# Editing a minibinder against a Bacteroidales multidrug efflux protein

The target is a multidrug efflux protein from Bacteroidales, possibly just one domain of it.

Target sequence: MLHSGGAGNVIVPTEKAGALVIPQAATFEVQDKVFAYKVVDGKAQSAPVQVTRVNGGQEYIVESGLQPGDVIVAEGVGLLREGTEIKTINGE

Starting binder: SLVVMRLNSPVPLSSVLFRGLSPEEIERRAREFIREVLERLRREGYPVEKLKVRAFLEEEPDGTRLTVIPPEAGSENEREFAFAENN

Here is the predicted structure of the unmutated complex.
Amino acid sequence: MLHSGGAGNVIVPTEKAGALVIPQAATFEVQDKVFAYKVVDGKAQSAPVQVTRVNGGQEYIVESGLQPGDVIVAEGVGLLREGTEIKTINGE
Amino acid sequence: SLVVMRLNSPVPLSSVLFRGLSPEEIERRAREFIREVLERLRREGYPVEKLKVRAFLEEEPDGTRLTVIPPEAGSENEREFAFAENN
């Protein structure tokens, strides 16, 4: 009965005016918690994130932990640890 | 080497969870939902005739979720090559 309701088959539409979407490769897990590396003052800084999977798990919607304007490591996360210095080739 | 990415701007996102529907009914309702999202985006000033929204159906314990996201925009999240320096 719970999953066979006719007119109530759409449970809740959800609208987000602003969602951040990041690649799965930008994240890493420690003990079932998900993190990304932010670049703060030229250094890797881990940040816990809450995410929802989309695109078959290739991308995440960021529910919390990152803000617009943040710079994160999108590829190469496995090369880093807390405080690793990061320099961009394109600079400015 | 690394790639870094600036999270320049968030994007509008619409989703809906379908429960207890056949695959055919989910497909029909998904098209209706996408149409409604496009109409709303048009009213909000998005050039929907030129954009390709992305739509994802994902299986969840509670049903099938459709998520509709505005088109991928290279200018929204800018990427740069980078490298790690001595640790």

All structures, and the effect of each sequence change, are computed predictions rather than measurements.

## S15I and E58D

Problem: True or false: S15I and E58D weaken predicted binding.

Solution: False, it strengthens. Binder position 15 keeps its backbone hydrogen bond to target Thr14, and isoleucine adds packing against target Lys16, whose long side chain offers a nonpolar surface. The shorter binder Asp58 retains glutamate's contacts with target Val54, Asn55 and Gly56. The added packing may explain the gain, though neither edit is tested alone. This mutant becomes the working design, the baseline for comparison.

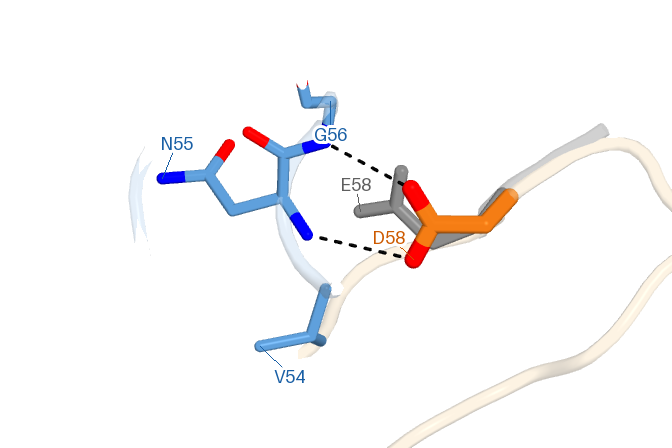
E58D beside target Val54, Asn55 and Gly56, with the old side chain gray, the new one orange and target residues blue. Only one of the repeated predictions is pictured each time, with dashes for its possible hydrogen bonds; the text follows the consensus of the predictions, so the two can differ.

## R6I, S9M, L13R and R79F

Problem: How would you characterise the impact of R6I, S9M, L13R and R79F on the modelled bound state?

Solution: It is greatly destabilised. Binder Ile6 loses arginine's hydrogen bond to the target's Gly69 backbone and its packing on Val71. Binder Arg13 gains a salt bridge to target Glu63, but loses contact with Val21 and brings positive charge near Lys16. Either change could be costly. Binder Met9 reaches target Pro68, while Phe79 finds no lasting partner. The edits are dropped.

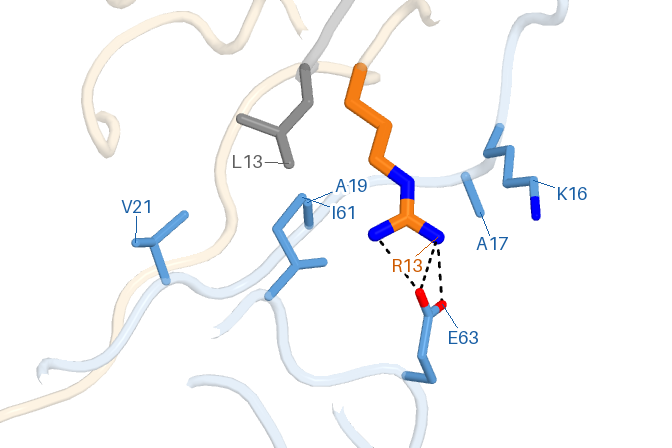
L13R with target Lys16, Ala19, Val21, Ile61 and Glu63.

## R19E and E44R

Problem: Is it true that R19E and E44R would leave predicted binding unaffected?

Solution: No, it would rise. Position 44 on the binder's helix has no stable contact as glutamate, but as arginine it forms a salt bridge with target Glu15, a plausible source of the gain. Binder Glu19 gives up packing on target Asn9 and Ile11 while keeping the backbone bond to Asn9. Both edits join the working design.

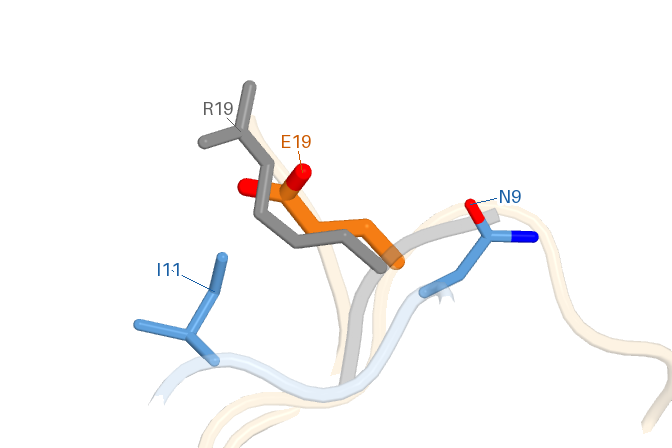
R19E beside target Asn9 and Ile11.

## P12D, F83R and A84P

Problem: Do P12D, F83R and A84P leave predicted binding unchanged?

Solution: No, it goes up. Binder Asp12 hydrogen-bonds to the backbone of target Gly18, and neighbouring binder Val11 gains backbone bonds to Gly18 and Ala19 as Ser9 lets go of them. This rearranged loop may fit better. Binder Arg83 keeps the backbone bond to target Lys87 but loses packing on Ile89, and Pro84 only grazes the target. All three are carried forward.

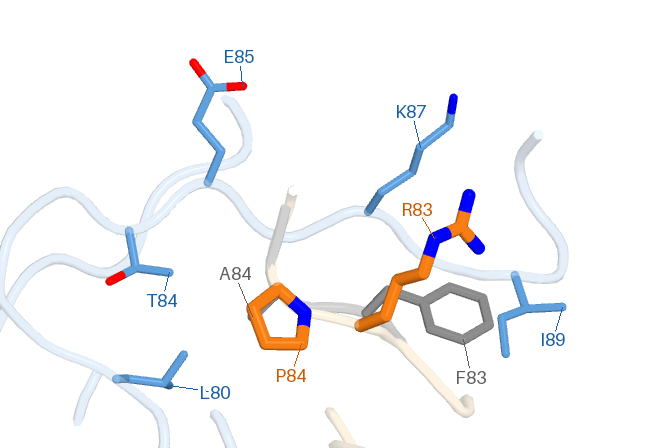
F83R and A84P near target Thr84, Glu85, Lys87 and Ile89.

## S1D, L17F and R54I

Problem: True or false: S1D, L17F and R54I make the design a weaker binder in the prediction.

Solution: True, much weaker. Isoleucine cannot replace the salt bridge from binder Arg54 to target Glu59, making that loss the likeliest cause. Binder Phe17 keeps leucine's contacts with target Ile11, and position 1 remains peripheral. The working design stands.

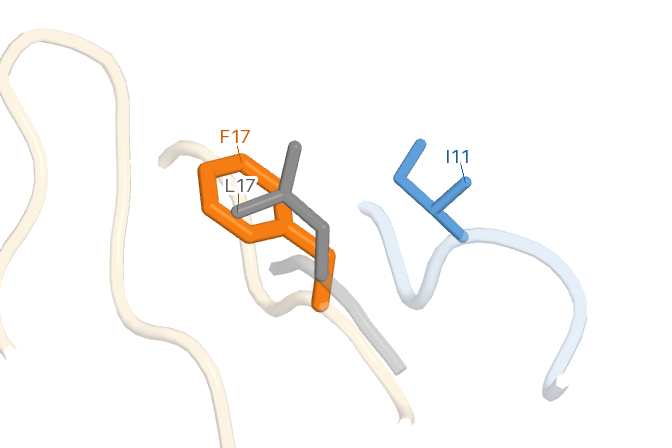
L17F beside target Ile11.

## V11A, F56D and R83N

Problem: How would you characterise the computed impact of V11A, F56D and R83N on the bound state?

Solution: It is destabilised. Binder Asp56 still meets target Val54 and Asn55, but replaces an aromatic ring with a negative charge near target Glu59, which probably repels it. Binder Ala11 and Asn83 keep their backbone bonds, although the one between binder Glu19 and target Asn9 disappears. None of the edits is kept.

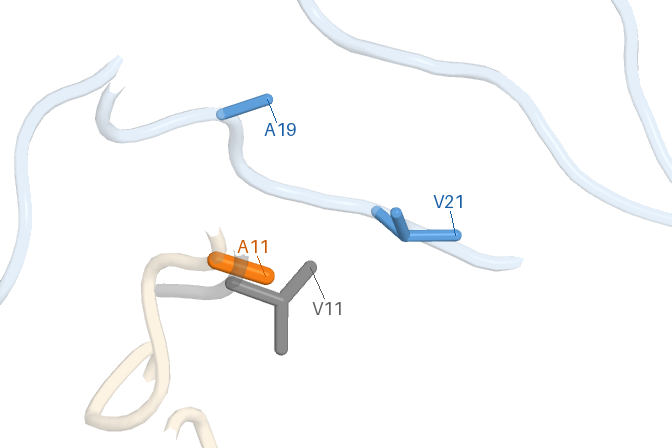
V11A near target Ala19 and Val21.

## I15V, F56V, D58P and R65P

Problem: Is it true that I15V, F56V, D58P and R65P would leave modelled binding unaffected?

Solution: No, it would drop sharply, and the binder cannot be placed reliably. In the working design, binder Asp58 and Arg65 hydrogen-bond to the target backbone at Asn55, Gly56 and Arg53. Proline cannot make their side-chain bonds and tends to disrupt strands, so the binder's sheet may suffer. The valines also trim side chains that pack against the target. Without a trustworthy pose, these explanations are tentative. The mutant is set aside.

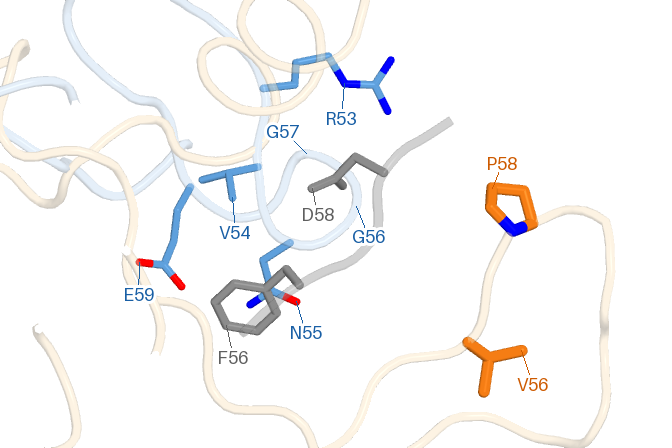
D58P and F56V, laid onto the earlier design's pose, near target Arg53, Val54, Asn55 and Gly56.

## L13I, R29K, P71Y and E85V

Problem: Do L13I, R29K, P71Y and E85V leave computed binding unchanged?

Solution: No, it goes up. Binder Val85 removes a negative charge beside target Glu85 and adds packing on Lys87. Binder Ile13 keeps its backbone bond to target Lys16 and its packing on Ile61, though it touches less overall. Binder Lys29 still rests on target Val10, and Tyr71 brushes Val21. Charge relief and strand-friendly residues may outweigh the loss of binder Val11's backbone bonds. This mutant becomes the working design.

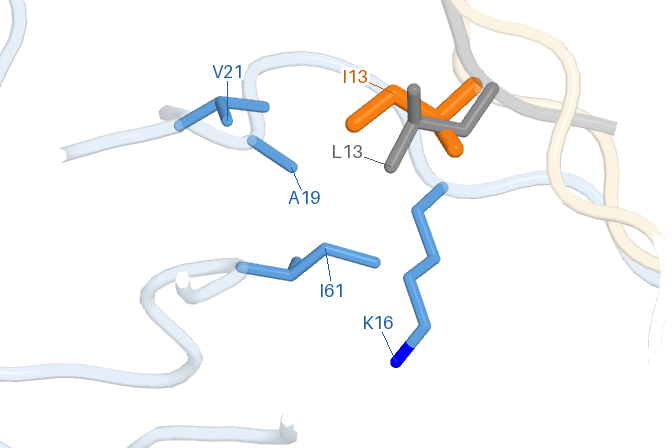
L13I with target Lys16, Ala19, Val21 and Ile61.

## V4F and R79L

Problem: True or false: V4F and R79L weaken predicted binding.

Solution: True. Binder Phe4 reaches target Val39 and Ile86 as well as Val71 and Val73, but Leu79 forfeits arginine's salt bridge to target Glu75. The lost bridge may outweigh the extra packing, or the ring may crowd the site. Both edits are dropped.

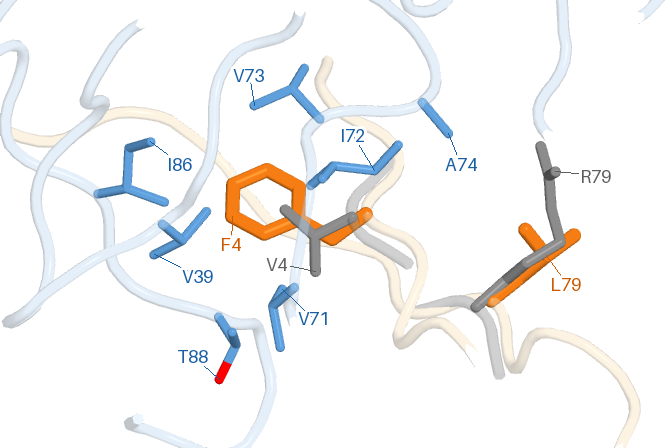
V4F and R79L with target Val39, Val71, Val73, Ala74 and Ile86.

## S9A, L17N and E36R

Problem: How would you characterise the impact of S9A, L17N and E36R on the modelled bound state?

Solution: It is essentially unaltered. Binder Ala9 loses serine's hydrogen bond to target Gly18, Asn17 loosens from target Ile11, and position 36 stays out of contact. The lost interactions seem dispensable here. The working design is retained.

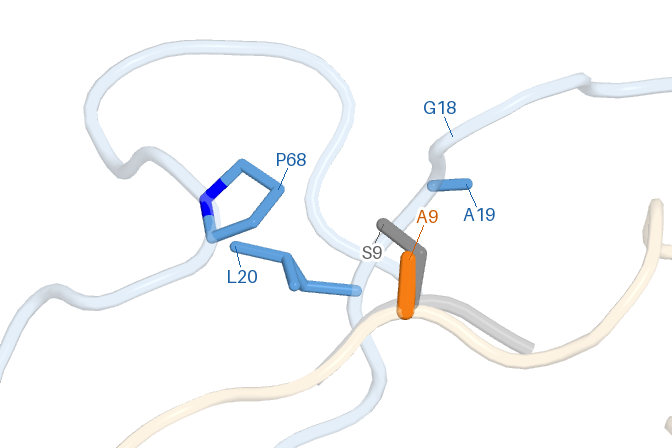
S9A near target Gly18, Ala19, Leu20 and Pro68.

## L17N, E36R and F81T

Problem: Is it true that L17N, E36R and F81T would leave predicted binding unaffected?

Solution: Yes, essentially. This time binder Asn17 keeps both the backbone bond and the packing with target Ile11, and Thr81 does likewise with target Ile89. Binder Arg36 again has no partner. Strand pairing seems to matter more here than a large hydrophobic side chain. Nothing is carried forward.

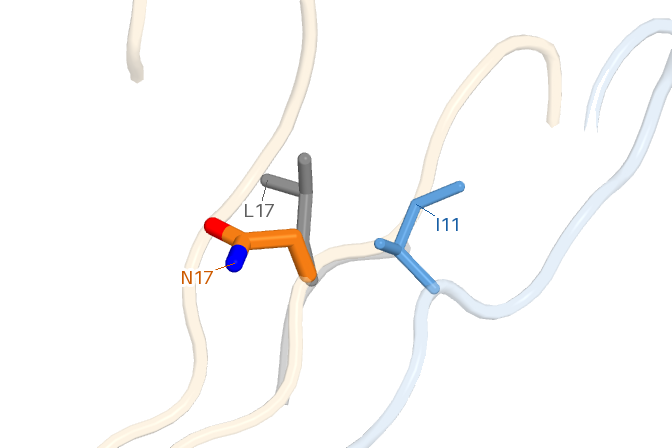
L17N beside target Ile11.

## L17N and F81T

Problem: Do L17N and F81T leave modelled binding unchanged?

Solution: Yes, about unchanged. Both binder positions keep their contacts with target Ile11 and Ile89. This mutant differs from the previous one only by lacking E36R, suggesting that the charge reversal contributes little. The working design stays.

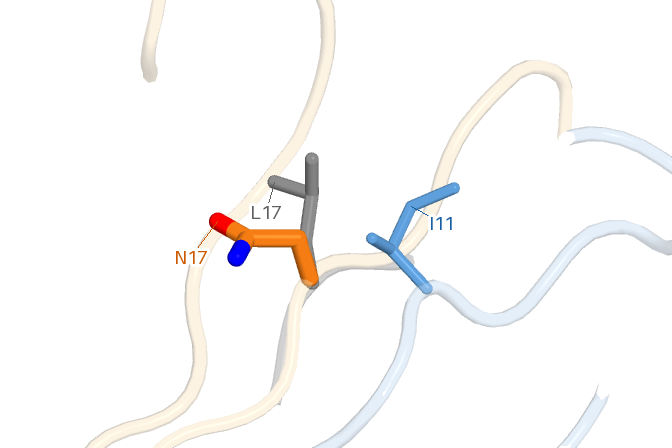
L17N and the neighbouring target Ile11.

## E36R and T64V

Problem: True or false: E36R and T64V make the design a weaker predicted binder.

Solution: False; binding barely shifts. Neither binder position holds a contact with the target before or after, which probably explains the indifference. Neither edit is adopted.

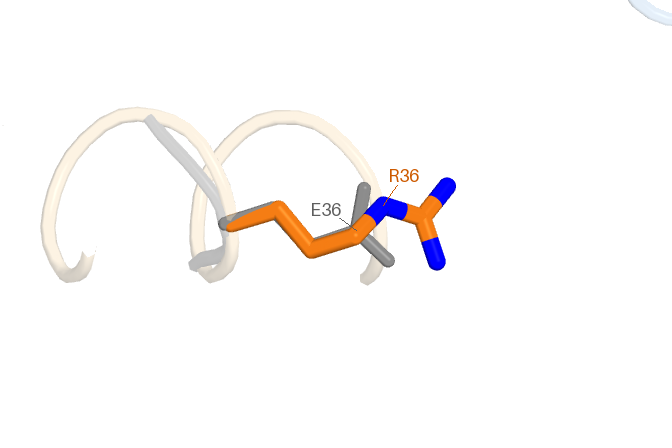
E36R, with no target residue close enough to be drawn.

## L17F, L21S and F56T

Problem: How would you characterise the computed impact of L17F, L21S and F56T on the bound state?

Solution: It is destabilised. Binder Ser21 loses leucine's packing on target Gly8, and Thr56 loses phenylalanine's packing on target Val54. Binder Phe17 maintains its contacts with target Ile11. Reduced nonpolar coverage is a reasonable explanation, though the blame cannot be assigned to one edit. The mutant is discarded.

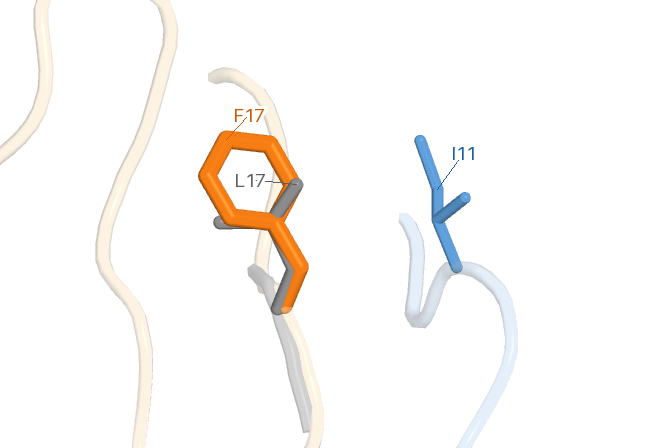
L17F next to target Ile11.

## V3L, I15V, L17F and A82D

Problem: Is it true that V3L, I15V, L17F and A82D would leave predicted binding unaffected?

Solution: No, it would drop. Binder positions 3, 15 and 17 keep their contacts, but Asp82 draws away from target Ile86, Lys87 and Thr88. Backbone bonds from binder Phe81 to target Ile89 and from binder Val85 to target Glu85 vanish. Aspartate is a poor strand former and may loosen this pairing. The working design stands.

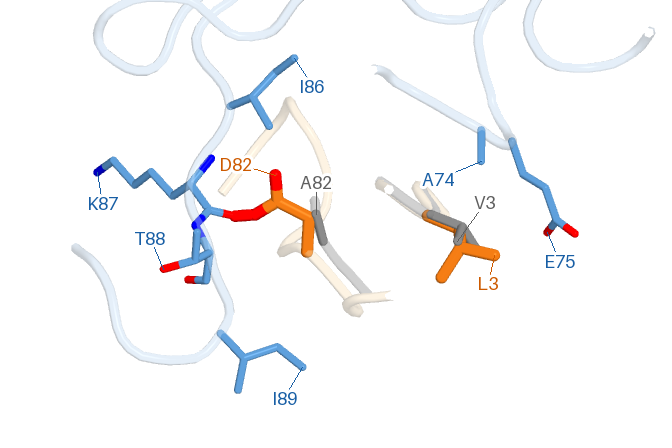
V3L and A82D with target Ala74, Glu75, Ile86, Lys87, Thr88 and Ile89.

## G20L, F56Y, F81W and A82L

Problem: Do G20L, F56Y, F81W and A82L leave modelled binding unchanged?

Solution: No, it goes down. Binder Leu82 gains packing on target Ile86, Lys87 and Thr88, but Trp81 loses the backbone bond to Ile89. Binder Tyr56 trades packing on target Val54 for a hydrogen bond to Glu59, and Leu20 hardly engages. The added bulk may disturb strand pairing. These edits are left behind.

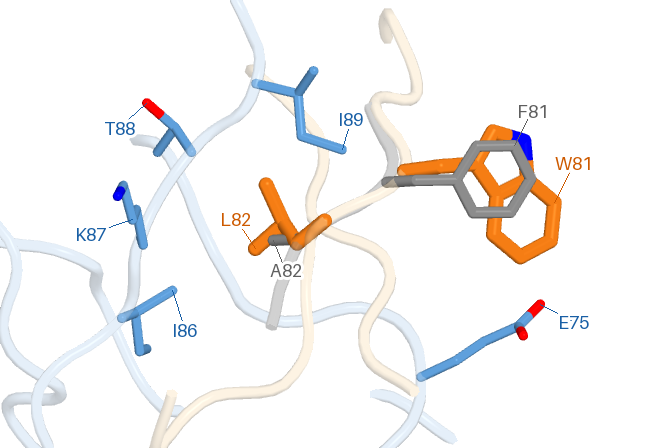
A82L and F81W beside target Ile86, Lys87, Thr88 and Ile89.

## A30S, P70V and F81T

Problem: True or false: A30S, P70V and F81T weaken computed binding.

Solution: False; it hardly moves. Binder positions 30 and 70 stay off the interface, while Thr81 preserves the pairing with target Ile89. Binder Glu80 gains a hydrogen bond to target Asn90 as some loop packing fades, with no evident net benefit. The working design is unchanged.

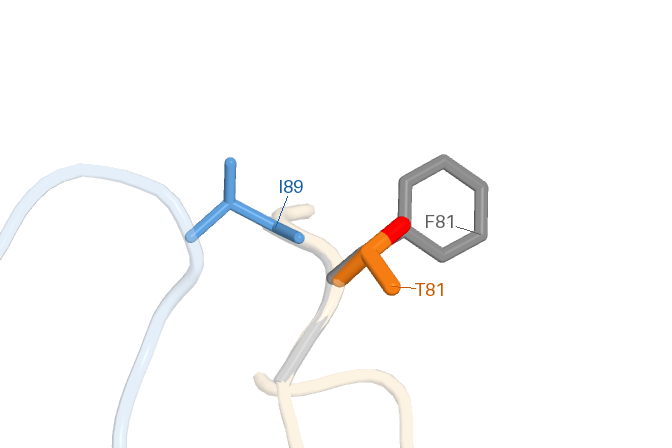
F81T beside target Ile89.

## E36R, P70V and F81T

Problem: How would you characterise the impact of E36R, P70V and F81T on the predicted bound state?

Solution: It is essentially unaltered. Binder Arg36 and Val70, like the residues they replace, make no lasting target contact. Binder Thr81 again retains phenylalanine's backbone bond and packing with target Ile89, consistent with a smaller side chain sufficing. The edits are not kept.

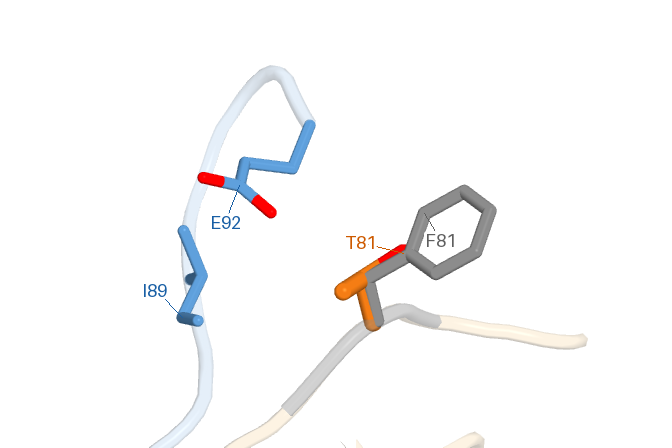
F81T near target Ile89 and Glu92.

## The resulting design

The best design overall carries P12D, L13I, S15I, R19E, R29K, E44R, E58D, P71Y, F83R, A84P and E85V. Its predicted binding is far better than the start's, and its interface is modelled with confidence.

Final binder: SLVVMRLNSPVDISIVLFEGLSPEEIERKAREFIREVLERLRRRGYPVEKLKVRAFLDEEPDGTRLTVIPYEAGSENEREFARPVNN

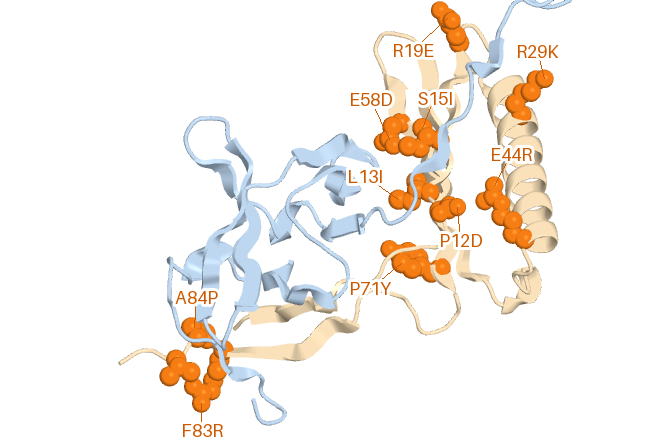
The whole final complex, with the target pale blue, the binder pale orange and side chains that differ from the start as orange spheres.

## What this target wants

The predictions favor backbone pairing along three binder strands. Binder residues 3 to 7 pair with the target between Gly69 and Glu75, residues 13 to 19 with Asn9 to Lys16, and residues 81 to 85 with Glu85 to Ile89.

Hydrophobic side chains support this framework. Binder Leu2, Val4, Met5 and Leu7 cover nonpolar target surface, Ile13 meets target Ile61, and Ile15 and Val85 lie against target lysines. Phenylalanine appears preferable at binder position 56, against target Val54, since every replacement occurs in a mutant with weaker predicted binding. Binder positions 17 and 81 tolerate asparagine and threonine, respectively.

The predictions also favor arginines facing the target's acids: binder Arg40 and Arg44 at Glu15, Arg54 at Glu59, and Arg79 at Glu75. Binder Arg6, Asp58 and Arg65 add hydrogen bonds to the target backbone.

They disfavor removing those polar anchors, putting acid near target Glu59 or arginine near target Lys16, placing proline at binder positions 58 and 65, and adding bulk or aspartate that may loosen pairing around binder positions 81 and 82. Because the edits come in groups, these preferences remain inferences.